# Helix and strand: fitting a minibinder to a PilT protein-like protein

Look first at a tyrosine near the beginning of our target, a PilT protein-like protein. It sits on a strand, offering a partner both an aromatic ring and a backbone ready for hydrogen bonding.

Here is the target: MESPSLYVPMTVVLELEWVLRAFYRFEAADFIRVVRHLLGLSHVVVGGREHVETALDWHHEGLDFADALHLAASAHCKEFLSFDDRRFAHRAERLALSPPVVIPR

And here is our starting minibinder, 76 residues long: MSSVEKLYSYFMKFFGDENPSKEDEEKLEKLFEEAKADAGEEDKDLIISLEAIYKVYDSADGLAKTAIQVLFFSNN

Predicted structure:
């Protein structure tokens, strides 16, 4: 028998961060807790679940969540290009993440 | 049914509807308020996660609004 399930795309997961920060004034730990709760719901399917889980771990370690998610989704690439975001590149290098984050000239 | 169970059940029904009405949105919003008023600590993360999804939906236009949908899985 069919049961309804809610599909939550990765783009919606990104939007959850600004909602939780802007309306609930949540810190990173609270955001991570809420998204992990969402991932555990039996009738909710999150697009790119493994990428989201990785990004939450990296966010916990200090990477901006949007940056973390885009990097996690880019694991097959030679390099991740970041335009003029030195903090992202520095944090990714410090955490030894792959692919390397490069600010093009 | 508890207010949280009513909320969760209606939430899933709401997002299963292709074109929810303004009245449907108002009913869902009322269920959120009732659940927040009645919920114990163990249910607060559930309520917040559902409300955050609804706020993304409510603020979205066009294509972004249709990106949230209920998928039906067949048990074969």

Nothing here comes from the bench: the structures and all effects on binding are computed.

That tyrosine is the target's Tyr7, and the binder's strand pairs with it. The binder's first helix covers target Leu6, while its third helix lies across the target's helices. We compare each candidate with the running best, initially this design. Replacements are always in the binder.

## The third helix and the paired strands

Should A52D and N75R be made, predicted recognition of the target will deteriorate sharply. Binder Ala52, in the third helix, rests against target Leu20, while loop residue Asn75 only grazes target Met1. The candidate has no reliable placement. Burying a charge beside leucine is a plausible cause, though the replacements are not tested separately.

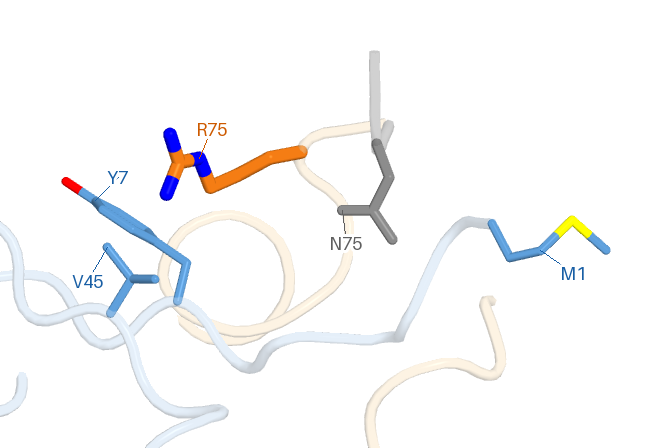
N75R laid onto the earlier design's pose near target Met1, Tyr7 and Val45, with the old side chain gray, the new one orange and target residues blue. Each close-up shows one of several predicted models, with close polar atoms joined by dashes; some don't hold up in repeat predictions, and the text doesn't count them.

The set S49I, Q69R, F72Y and F73H, compared with the running best, is predicted to enhance affinity, and we carry it forward. Binder Ile49 keeps serine's contact with target Leu38 and adds Leu16, which suggests a better match to this nonpolar surface. On the binder's strand, Arg69 keeps the backbone bond to target Tyr7 and Tyr72 stays on target Pro4, while His73 largely gives up phenylalanine's packing. The credit belongs to the set.

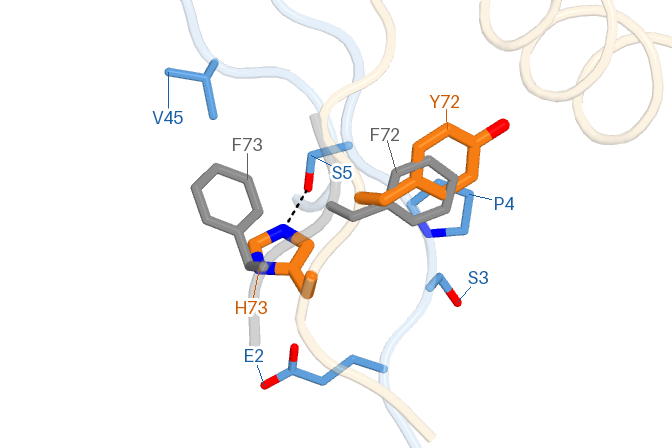
F73H and F72Y beside target Glu2, Ser3, Pro4, Ser5 and Val45.

The model says G40S with L71E leaves the interface about as strong as before, so the running best stands. Binder loop position 40 makes no lasting contact either way. Binder Glu71 loses leucine's contact with target Val45 but still lies against Tyr7 and bonds to Ser5 through the backbone, which may explain the tolerance.

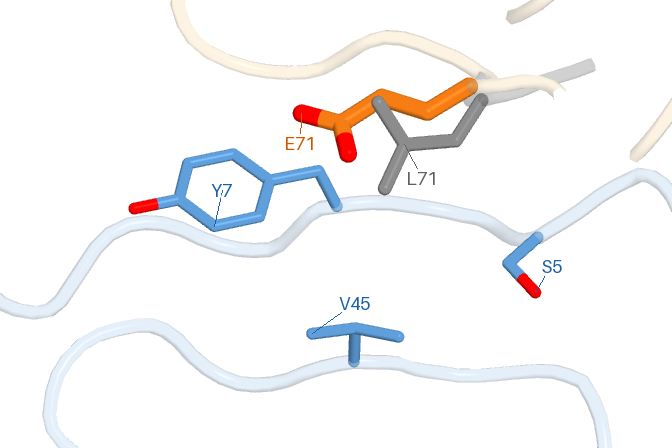
L71E with target Ser5, Tyr7 and Val45.

With I48V, I49Y and V70H, predicted binding comes out far weaker than for the running best. Beforehand, binder Ile48 meets target Tyr24 and Phe26, Ile49 meets target Leu16 and Leu38, and Val70 meets target Pro4. Afterward, the model finds no convincing complex. Tyrosine may be too bulky at 49, but the other replacements could also contribute.

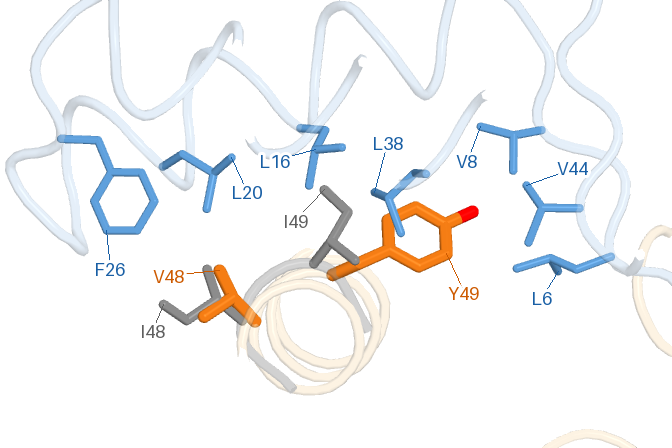
I49Y and I48V among target residues including Leu16, Leu20, Phe26 and Leu38.

The thing to know about E51D, I53L and L71E is that together they strengthen the modelled interaction, giving a new running best. Binder Asp51 keeps the hydrogen bond to target Tyr24, and Leu53 reaches target Val8 as well as Leu16. Binder Glu71 again keeps the strand pairing and loses target Val45. Leucine's different branching may fill the space better, although no candidate isolates I53L.

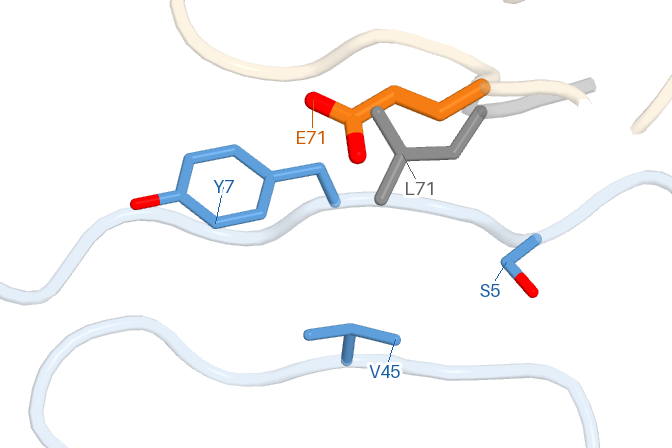
L71E alongside target Ser5, Tyr7 and Val45.

When you put L46Y, L53Y, E71K and N75L into the binder, predicted affinity falls steeply. Binder Tyr46 stays on target Leu41, and Tyr53 leaves target Leu16 but picks up Leu6, Val12 and a hydrogen bond to Tyr7's backbone. Meanwhile, binder positions 69, 71 and 75 lose their hydrogen bonds to the target. The local gains seem unable to pay for an unpaired strand.

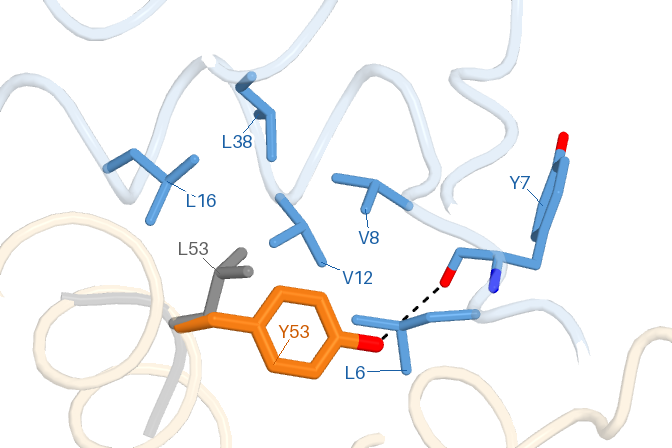
L53Y among target Leu6, Tyr7, Val8, Val12, Leu16 and Leu38.

Should L53V be made, recognition of the target is expected to deteriorate. Binder Leu53 nestles against target Val8 and Leu16, whereas valine only brushes Leu16. Since this replacement comes alone, we can reasonably infer that being hydrophobic is not enough here: the side chain also needs reach.

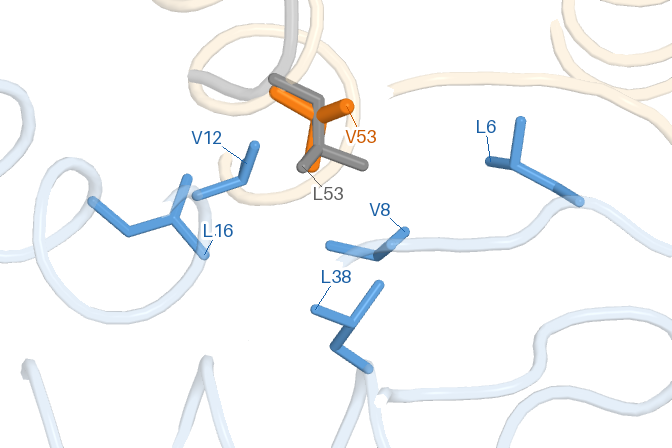
L53V with target Leu6, Val8, Val12, Leu16 and Leu38.

The combination M12I, L46K, S59I and R69Y, compared with the running best, is predicted to reduce affinity. In the binder's first helix, position 12 trades target Ser5 and Leu6 for Pro4 and His43. Binder Lys46 adds target His37, Ile59 finds target Phe23, and Tyr69 keeps its hold on target Tyr7, but binder Val56 loses target Val12. The lost nonpolar packing may outweigh the additions, though we cannot single out a replacement.

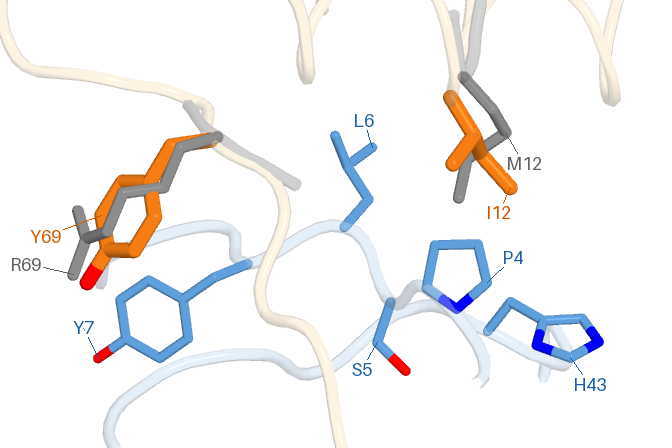
M12I and R69Y near target Pro4, Ser5, Leu6, Tyr7 and His43.

The model says R69F weakens the interface. Binder Arg69 both leans on target Tyr7 and bonds to its backbone, while phenylalanine does neither and merely skims target Ser5. Binder Glu71 also slips off target Tyr7. Disturbed pairing is a likely reason, but a ring need not cause it, since tyrosine at 69 retains the bond.

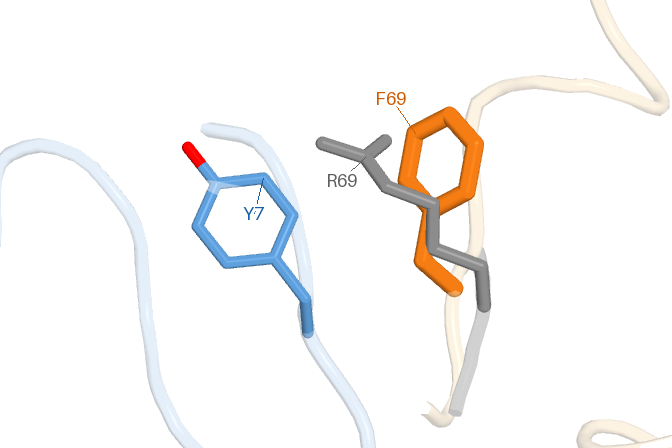
R69F next to target Tyr7.

## Along the binder's helices

With L50Y, computed binding comes out stronger than for the running best, and we keep it. Binder Leu50, in the third helix, has no persistent partner on the target, but tyrosine hydrogen-bonds to His43 in a target loop. Its length and hydroxyl probably supply what leucine cannot. Elsewhere, binder Tyr8 settles against target His43, Asp45 bonds to target His37, and Ile49 reaches target Leu41.

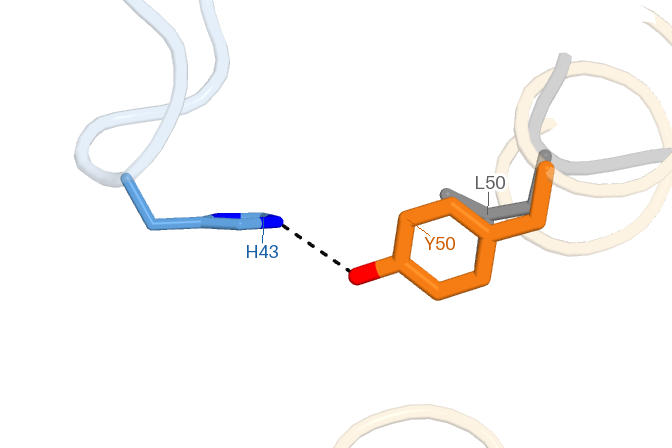
L50Y next to target His43.

The thing to know about D45Y, D51Q, E71V and S74I is that they greatly weaken the predicted interaction. In the running best, binder Asp45 forms a salt bridge with target Arg33 and a hydrogen bond with His37. Binder Asp51 bonds to target Tyr24, Glu71 pairs with target Ser5, and Ser74 grazes target Glu2. Removing the salt bridge's negative charge may matter, but without a trustworthy bound structure we cannot divide the blame.

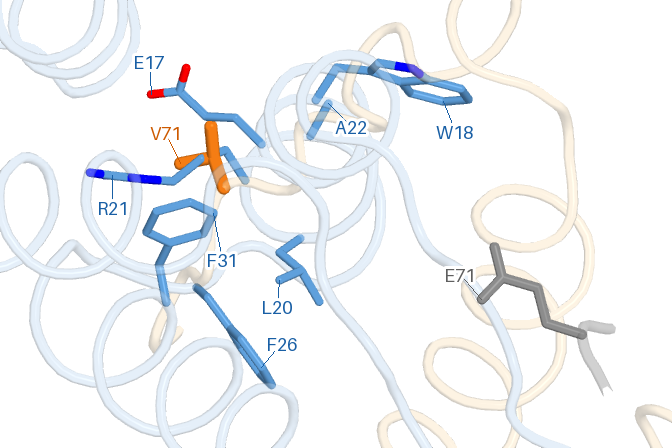
E71V laid onto the earlier design's pose, with target residues including Glu17, Trp18, Leu20 and Arg21.

When you put F11D and A52K into the binder, expected affinity falls a long way. Binder Phe11 covers target Leu6 and Ala52 faces target Leu20, so both replacements bring charge to nonpolar contacts. No dependable arrangement emerges. The cost of stripping water from those charges could explain this, as could lysine's size.

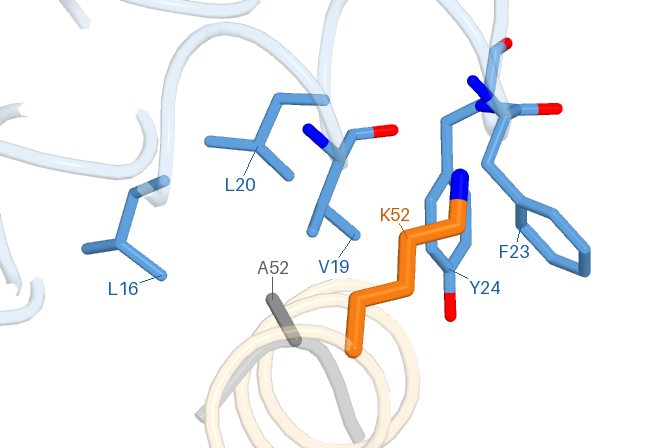
A52K laid onto the earlier design's pose, near target Leu16, Val19, Leu20, Phe23 and Tyr24.

Should G16A be made, modelled recognition will continue essentially unaltered, so we retain glycine. Neither residue at this position in the binder's first helix steadily engages the target, and the extra methyl group apparently has little to offer.

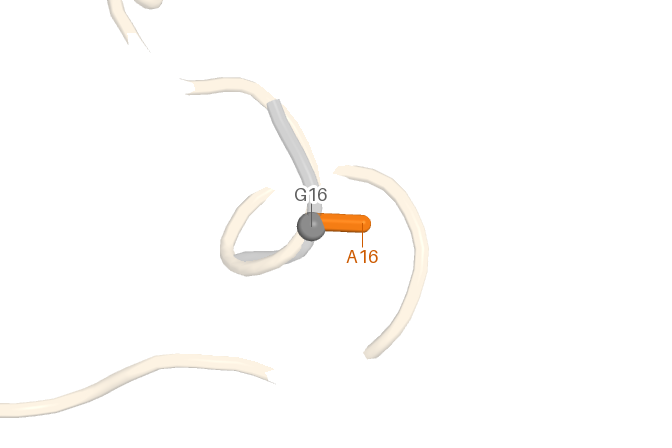
G16A, with no target residue near enough to draw.

The set D45N, L53F, V56N and E71G, compared with the running best, is predicted to reduce affinity severely. The model cannot place it with confidence, so we reason from the old contacts. Binder position 45 loses the charge facing target Arg33, and Phe53 may crowd target Val8 and Leu16. Binder Asn56 puts a polar amide where valine meets target Val12, Glu15 and Leu16, while Gly71 may loosen the binder's strand. Any of these could contribute.

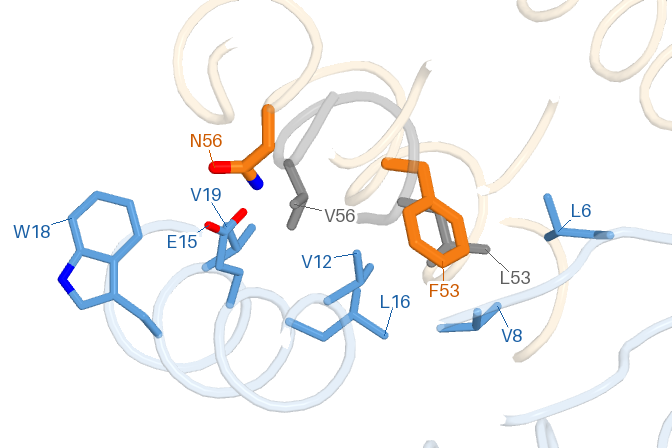
L53F and V56N among target residues including Val8, Val12, Glu15 and Leu16.

## The second helix and the far end of the third

The model says K30R with D58L strengthens the interface, and this pair joins the running best. Binder position 30 lies in the second helix and 58 in the third, and neither holds a contact with the target before or after. The contacts do not explain the gain. Leucine favors helices more than aspartate does, but an effect on the fold is only a guess.

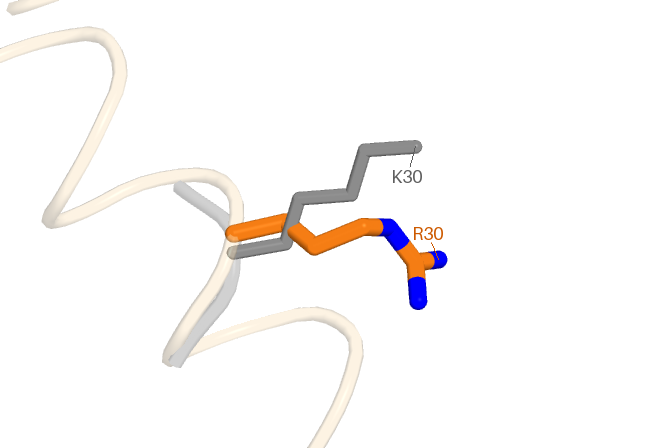
K30R, with no target residue within drawing distance.

With D38E and A60Q, predicted binding comes out about equal to the running best, and neither is kept. Position 38, in the binder's second helix, stays unengaged. Binder Gln60, in a loop, just reaches target Val12 and Glu15, presumably too lightly to matter.

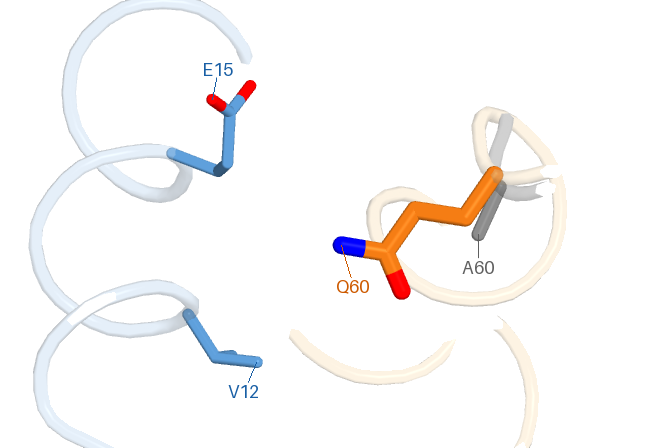
A60Q near target Val12 and Glu15.

## The whole interface

Our overall best carries K30R, S49I, L50Y, E51D, I53L, D58L, Q69R, L71E, F72Y and F73H. It is predicted to bind far better than the starting design, with a confidently modelled interface.

Here is its sequence: MSSVEKLYSYFMKFFGDENPSKEDEEKLERLFEEAKADAGEEDKDLIIIYDALYKVYLSADGLAKTAIRVEYHSNN

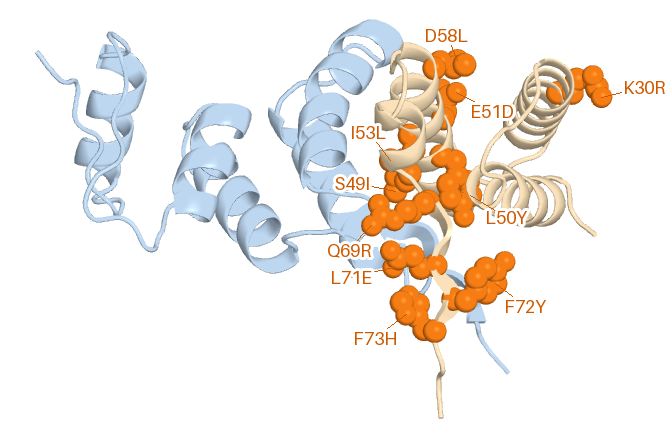
The final complex, with the target pale blue, the binder pale orange and side chains that differ from the start as orange spheres.

So what does this target want? The predictions favor a third helix with a closely sized nonpolar face: binder Ile49 against target Val34, Leu38 and Leu41, a small Ala52 against target Leu20, Leu53 reaching target Val8 and Leu16, and Val56 on target Val12. Around that face they favor polar partners, with binder Asp45 at target Arg33 and His37, Asp51 at target Tyr24, and Tyr50 at target His43. Tyr50 and Leu53 have the most direct support, from single replacements.

They also favor covering target Leu6 with binder Phe11, Met12 and Phe15, and pairing the backbone of binder Arg69, Glu71 and His73 with target Tyr7, Ser5 and Ser3. They argue against valine at binder position 53 and phenylalanine at 69. More tentatively, since these come in combinations, they warn against charge at 11 or 52, aromatic bulk at 49 or 53, a polar residue at 56, and giving up the acid at 45.